Designing a Minibinder for a Putative Deoxyribonucleotidase

A phenylalanine juts from a helix of a putative 5'(3')-deoxyribonucleotidase, in a site of nonpolar side chains bordered by charged ones. Our binder is a 63-residue miniprotein that lays two helices across this site. All structures here are computed models, and every binding outcome is a prediction drawn from them, not a measurement.

Target sequence: MKLMNVVKLMIRAIARAKKTDKPIVYIDMDNVLVDFQSGIDSLSIWEKNQYEGRYDECPGIFAHMKPMKGAIAAFEVLNKHFDCYILSTAPWDNPGSWQDKRLWVERYLGKGAYKRLILSHHKQLNFGHYLIDDRTKNGAGEFMGEHIHFGTDEFPDWFSVVTYLTSENK

Starting binder: MSLRERIRIMLVDIGQSIVLENLIEALSILKNPKSSKKEKRDARKKIKELRVVHDQIDELANQ

Folding the sequences together gives this model.
């Protein structure tokens, strides 16, 4: 008998059981990782006039947005201690935004975000421990875990968010 | 994006990563029941210093 088949399966099961159950953290893009105003600032006068009040529908606006202050560093550091995913809403009426958000994640977050992008209009359907989001729209207000309201007095920046998450993480 | 701007972005990112890693370490000292009174006091002081450095790096990134 190959004594090793059963032992190998047990060894693999033990190794998987030792895999850490890191808390799942969902991280929004717009005004959390991505500076949406930088996209608006890149538009021509014609585009600004045409899309006033609905800039997210402007083709190409998401292609060249800059990161929010401290966002890249915070993602890299948090990803070492938490199971991080990007959970964003791409505007339905801007199909190019779906591709641009995917390319942005690769460009700025790199390998640490590989296959970790979730685009959804229904954020509440994603089970997890924390959602870092500046708004309650698209189901964020119905998230079953803890919603960390980015950009409020309690969570004004990434330093404060990392402080909070680290204090809560056991 | 110019080479100089790419280097500036990378240096800001490295600096903020170091600040946040040190923040996590200092917070772990505060959470550890085996930490001495002195160690916890030093960690609280470090966290205050790290906030200052964090804000300074952000200010430089805007220049």
């Amino acid at each position: 008998m190959k004594l090793m088949n059963v032992v190998k399966l047990m060894i693999r099961a033990i190794a998987r059981a030792k895999k850490t159950d890191k808390p799942i953290v969902y991280i929004d893009m717009d005004n959390v990782l991505v500076d949406f105003q930088s996209g608006i600032d890149s538009l021509s006068i014609w585009e600004k006039n045409q899309y006033e009040g609905r800039y997210d529908e402007c083709p190409g606006i998401f292609a060249h947005m800059k990161p929010m202050k401290g966002a890249i560093a915070a993602f890299e550091v948090l990803n070492k201690h938490f199971d991080c995913y990007i959970l964003s809403t791409a505007p339905w009426d801007n199909p190019g935004s779906w591709q641009d958000k995917r390319l942005w994640v690769e460009r700025y977050l790199g390998k640490g975000a590989y296959k970790r992008l979730i685009l959804s209009h229904h954020k509440q359907l994603n089970f997890g421990h924390y959602l870092i989001d500046d708004r309650t729209k698209n189901g964020a207000g119905e998230f079953m875990g803890e919603h960390i309201h980015f950009g409020t007095d309690e969570f004004p920046d990434w330093f404060s968010v990392v402080t909070y998450l680290t204090s809560e993480n056991k | 994006m110019s080479l100089r701007e790419r280097i500036r972005i990378m240096l800001v990112d490295i600096g903020q990563s170091i600040v946040l890693e040190n923040l996590i370490e200092a917070l772990s000292i505060l959470k550890n029941p085996k930490s001495s009174k002195k160690e916890k006091r030093d960690a609280r002081k470090k966290i205050k210093e790290l906030r200052v450095v964090h804000d300074q790096i952000d200010e430089l990134a805007n220049q």

That phenylalanine is the target's Phe159. Each candidate makes one or more edits to the binder and is compared with the best design so far, which is initially the starting one.

What happens with H54L, on the binder's second helix? The candidate ranks far lower. Leucine touches the target's Phe159 as histidine did, but the binder's Val19 and Leu20 lose contact with that ring. A flat side chain at 54 may hold the surrounding packing together better than a branched one.

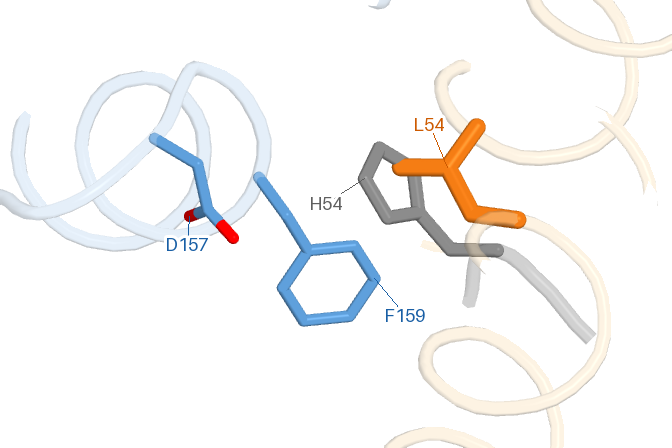
H54L beside the target's Asp157 and Phe159, with the old side chain in gray, the new one in orange and target residues in blue. The close-ups each come from a single predicted structure, whose polar contacts are dashed; the description keeps to bonds found in a majority of the models.

How does V19F, on the first helix, fare? It is predicted to diminish binding sharply. Valine rests against the target's Phe159, whereas the phenylalanine version has no reliable docked position. The larger ring probably lacks room.

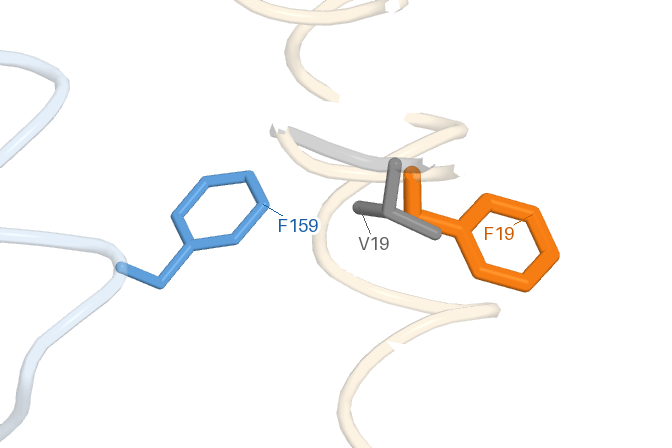
V19F with the target's Phe159.

What about two lysines, L20K and E21K? Predicted affinity decreases steeply, and the binder's placement becomes uncertain. Its Leu20 lies among the target's Ala73, Ala74, Val77, Phe159 and Val162, while its Glu21 forms a salt bridge with the target's Lys80. Burying a charge and turning an attraction into a repulsion could each be costly.

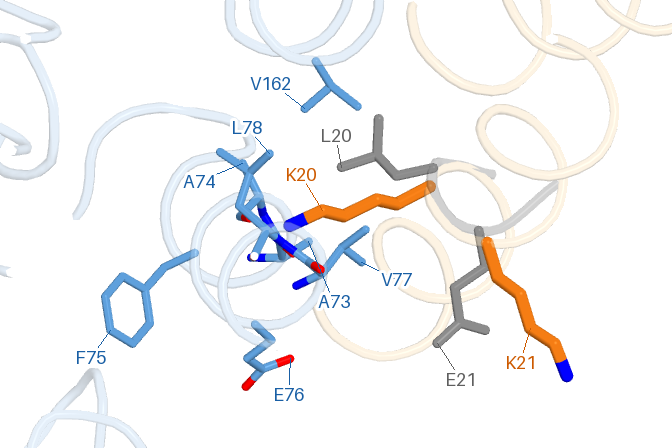
L20K and E21K overlaid on the earlier pose, with target residues including Ala73, Val77 and Val162.

Does swapping leucine for its isomer, L50I, matter? The result is a large predicted loss. Residue 50 still meets the target's Phe159, and the binder's Lys31 gains the target's Ser167, but the binder's Val19 slips off Phe159. Branching closer to the backbone may disturb the fit around the ring.

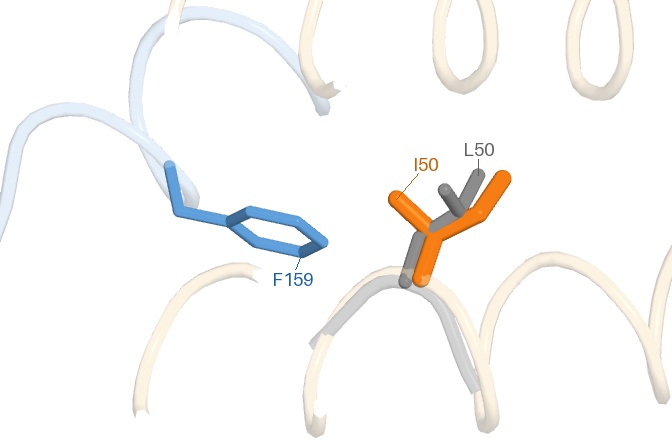
L50I next to the target's Phe159.

How do L27E, K31Y, R51M and D58N do together? They rank far lower, with no dependable model of the complex. Glutamate puts a charge where leucine lay against the target's Thr163 and Thr166. Tyrosine replaces a lysine that hydrogen bonds to the backbone of the target's Thr166 and Asn169, and methionine cannot keep arginine's salt bridge to the target's Asp157. Residue 58 previously touched the target's Lys69. No one edit can be blamed.

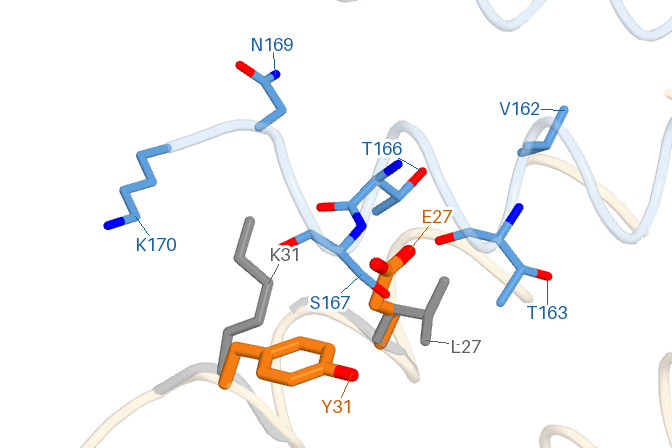
L27E and K31Y overlaid on the earlier pose, near the target's Thr163, Thr166 and Asn169.

What comes of D13E, L20G, I24T and N62I? The set is predicted to be very harmful, leaving the binding mode unresolved. Glycine removes the binder's Leu20 side chain and tends to weaken helices, while threonine shrinks a residue spanning the target's Val77, His81, Val162 and Thr166. Residue 13 stays negative near the target's Glu76, and residue 62 was only grazing the target. Lost nonpolar packing is a plausible cause.

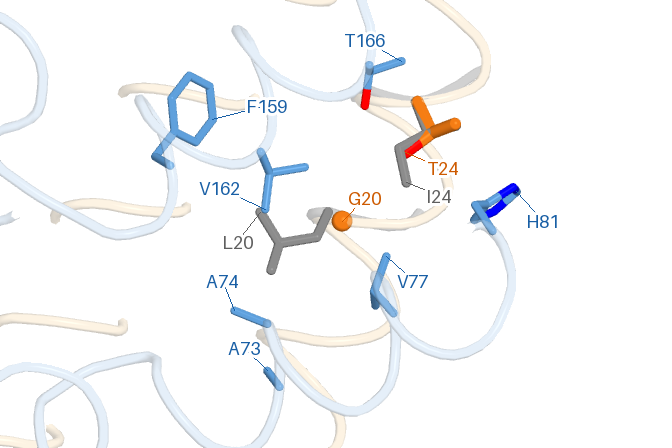
L20G and I24T overlaid on the earlier pose, with target residues including Ala73, Val77, His81 and Val162.

And the combination of D13N, V19I, E21R and R51H? Predicted affinity falls a long way, and no convincing complex emerges. Asparagine removes a negative charge near the target's Glu76, but isoleucine adds bulk beside its Phe159, and the other edits give up the acid and base paired with its Lys80 and Asp157. Those costs may outweigh any relief.

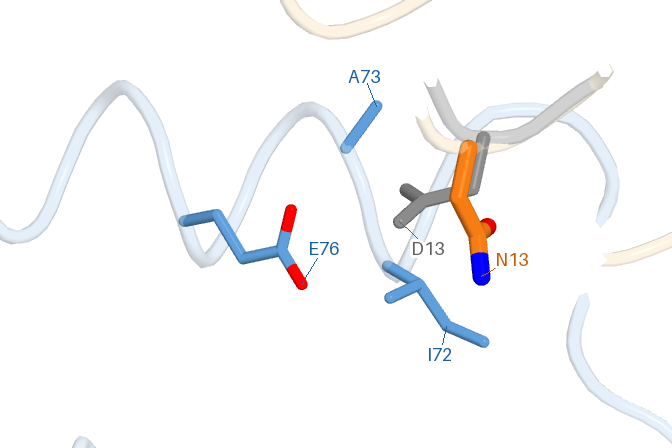
D13N overlaid on the earlier pose, beside the target's Ile72, Ala73 and Glu76.

Where do L20V and L23Q leave the design? It ranks far lower, and its docking is unclear. Both leucines cover the target's Phe159 and Val162. Valine is shorter and glutamine is polar, so either could leave that greasy surface poorly covered.

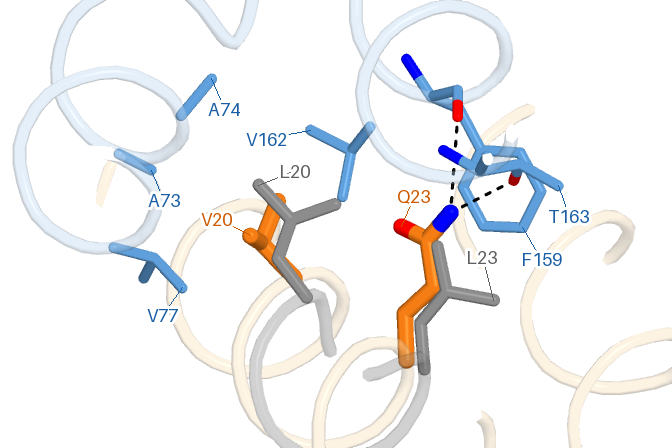
L20V and L23Q with target residues including Val77, Phe159 and Val162.

What do R51G and H54V bring? They bring a heavy predicted loss, without a trustworthy bound structure. Both original side chains lean on the target's Phe159, and the arginine also pairs with its Asp157. The smaller replacements probably leave this side of the ring unsupported.

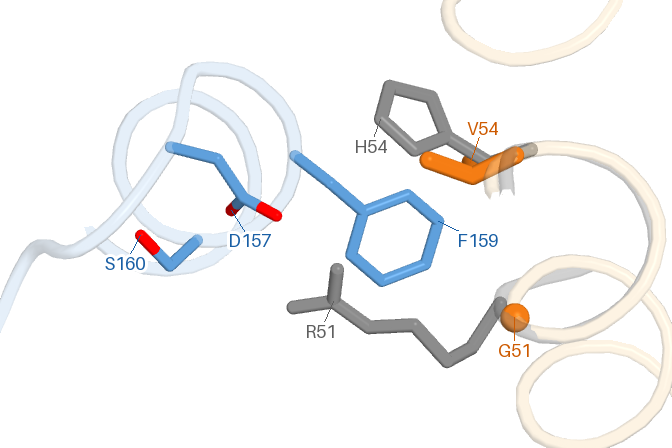
H54V and R51G overlaid on the earlier pose, near the target's Asp157, Phe159 and Ser160.

What does D58N do alone? It is predicted to boost binding, and the candidate becomes the best design so far. Asparagine touches the target's Lys69 as aspartate did. Elsewhere, the binder's Ile9 reaches the target's Pro67, its Gln16 reaches Gly70, and its Arg51 hydrogen bonds to Ser160. The local contact does not explain the gain, since lysine would normally welcome an acid, but the binder may be settling differently.

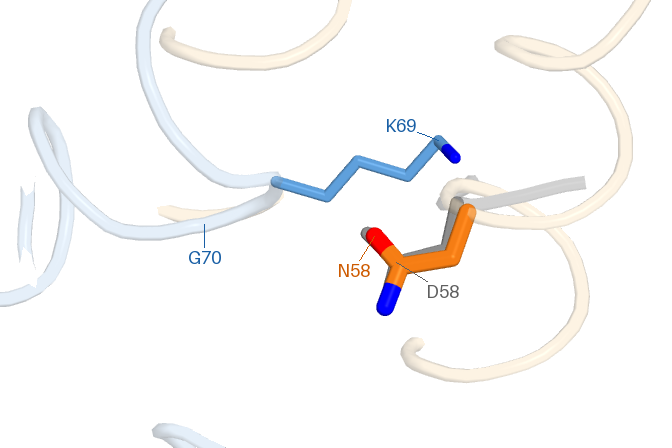
D58N with the target's Lys69 and Gly70.

With Asn58 in place, how do Q16Y and I24V fare? The candidate ranks higher, and both edits carry forward. Tyrosine lies against the target's Lys69 as well as Gly70. Valine keeps only the target's Thr166, letting go of Val77, His81 and Val162. The binder's Ser17 also loses its hydrogen bond to the target's Glu76, and its Leu20 leaves Val77. The ring's packing against the loop may compensate, though neither edit is tested alone.

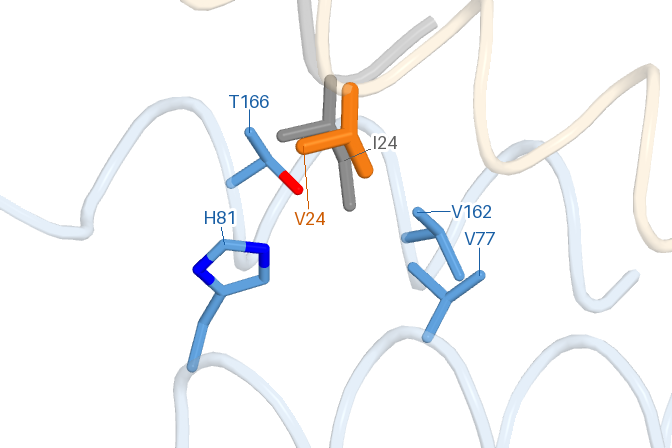
I24V with the target's Val77, His81, Val162 and Thr166.

How does L23M compare? Predicted affinity decreases. Methionine keeps leucine's contacts with the target's Phe159 and Val162 and adds Thr163, so the contacts do not account for the drop. Its more flexible chain may cost more to hold in place.

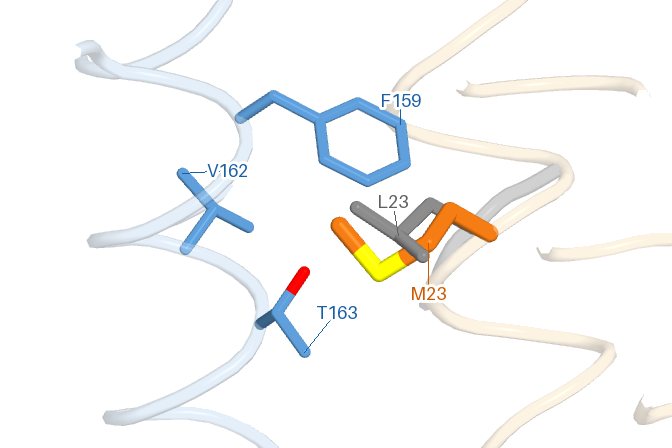
L23M with the target's Phe159, Val162 and Thr163.

What follows from D13G, Y16R, H54R and N58D? This candidate ranks far lower and cannot be placed with any certainty. Glycine strips the side chain that met the target's Ile72, and arginines replace the rings beside its Lys69 and Phe159. Position 58 also returns to the less favored aspartate. Positive charge near Lys69 may be one of several problems.

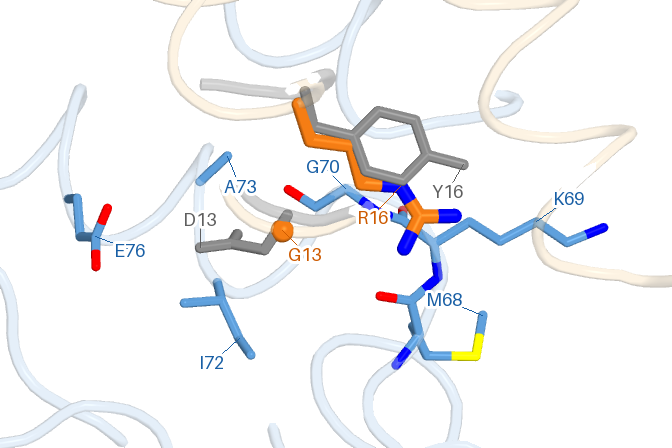
D13G and Y16R overlaid on the earlier pose, with target residues including Lys69, Gly70, Ile72 and Glu76.

What is the effect of Y16H, L27Y, K31I and H54S? They are predicted to diminish binding greatly, and the models give no firm arrangement. Histidine offers the target's Lys69 a smaller ring, tyrosine may crowd its Thr163 and Thr166, and serine offers little to its Phe159. Isoleucine's side chain cannot make the hydrogen bonds of the binder's Lys31. Their separate effects are unknown.

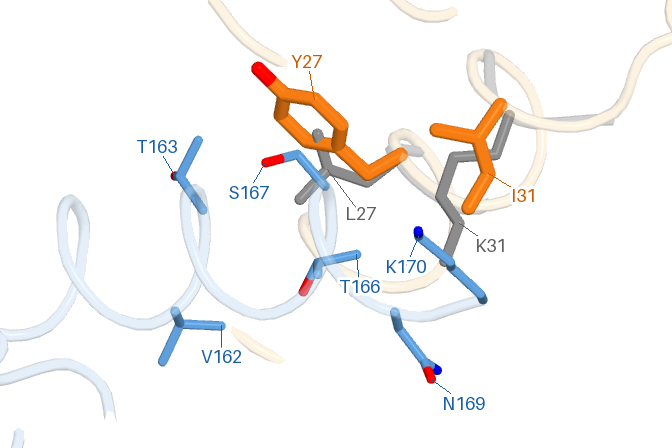
L27Y and K31I with target residues including Thr163, Thr166 and Asn169.

How about D13H, L27I, H54F and I57L? Together they give a predicted gain and form the new best design so far. Phenylalanine keeps histidine's contacts with the target's Asp157 and Phe159 and adds Gly70, which fits a preference for a ring at 54. The binder's His13 packs against the target's Ile72 and Ala73, giving up a hydrogen bond to the Ala73 backbone but shedding the negative charge near Glu76. Its Ile27 keeps leucine's contacts, and residue 57 still has no lasting contact with the target.

Elsewhere, the binder's Lys31 gains the target's Ser167, while a salt bridge from its Glu5 to the target's Lys66 and its Arg51 hydrogen bond to Ser160 disappear. The credit belongs to the set as a whole.

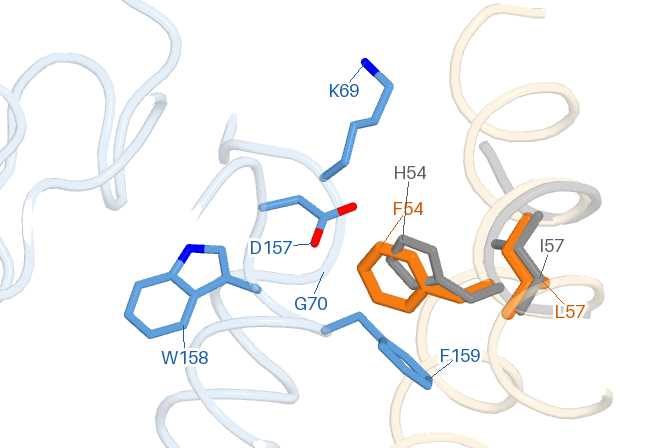
H54F and I57L with target residues including Gly70, Asp157 and Phe159.

Does V24T make a difference? It is predicted to be harmless but no help, so valine stays. The two side chains are similar in shape and both touch the target's Thr166, suggesting that this spot now tolerates a hydroxyl group.

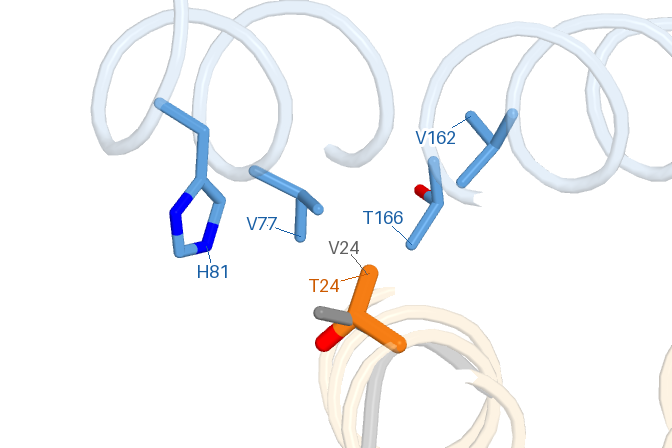
V24T with the target's Val77, His81, Val162 and Thr166.

How do Y16R, V19E, I27V and F54G turn out? Predicted affinity decreases sharply. Arginine only brushes the target's Lys69 and Gly70, glutamate hardly reaches its Phe159, and glycine makes no sustained contact. Valine keeps the target's Thr163 and Thr166 and adds Ser167, but the binder's Leu20 loses the target's Val162. The thinner packing around Phe159 and the loop probably contributes.

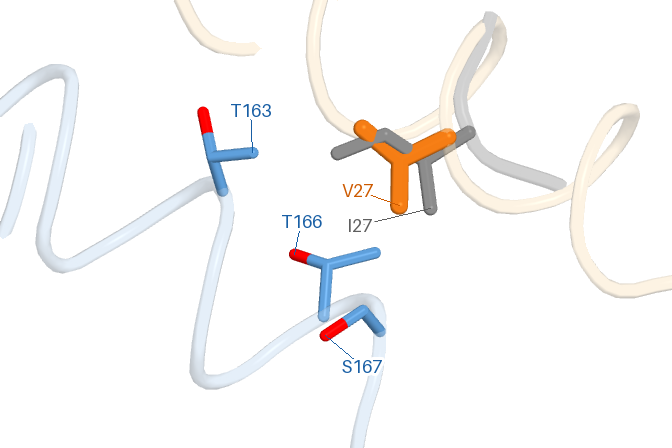
I27V with the target's Thr163, Thr166 and Ser167.

The best design overall carries D13H, Q16Y, I24V, L27I, H54F, I57L and D58N. It ranks far higher than the start, and its interface is modeled with confidence.

Final binder: MSLRERIRIMLVHIGYSIVLENLVEAISILKNPKSSKKEKRDARKKIKELRVVFDQLNELANQ

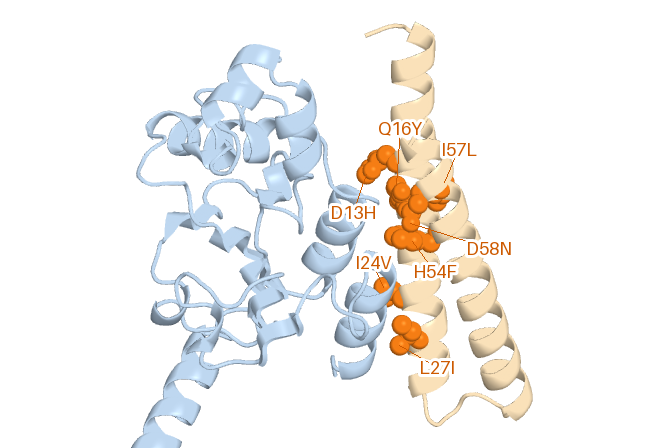
The final complex, with the target in pale blue, the binder in pale orange and side chains that differ from the start as orange spheres.

The predictions favor a closely fitted, largely nonpolar collar around the target's Phe159, built from the binder's Val19, Leu20, Leu23, Ile47, Leu50, Arg51 and Phe54. Single edits argue against a bulky ring at 19, methionine at 23, isoleucine at 50 and leucine at 54, where an aromatic side chain seems to suit.

Around that core, they favor neutral asparagine over aspartate at 58 and accept valine or threonine at 24. With less certainty, because these edits come in groups, they favor tyrosine at 16 against the target's Lys69 and Gly70, histidine at 13, and leucine or isoleucine at 27. The best models also keep the binder's Glu21 paired with the target's Lys80, its Arg51 with Asp157, and its Lys31 bonded to the backbone of Thr166 and Asn169. The changes they disfavor tend to break those pairings, put charge into the nonpolar core or cut its side chains short.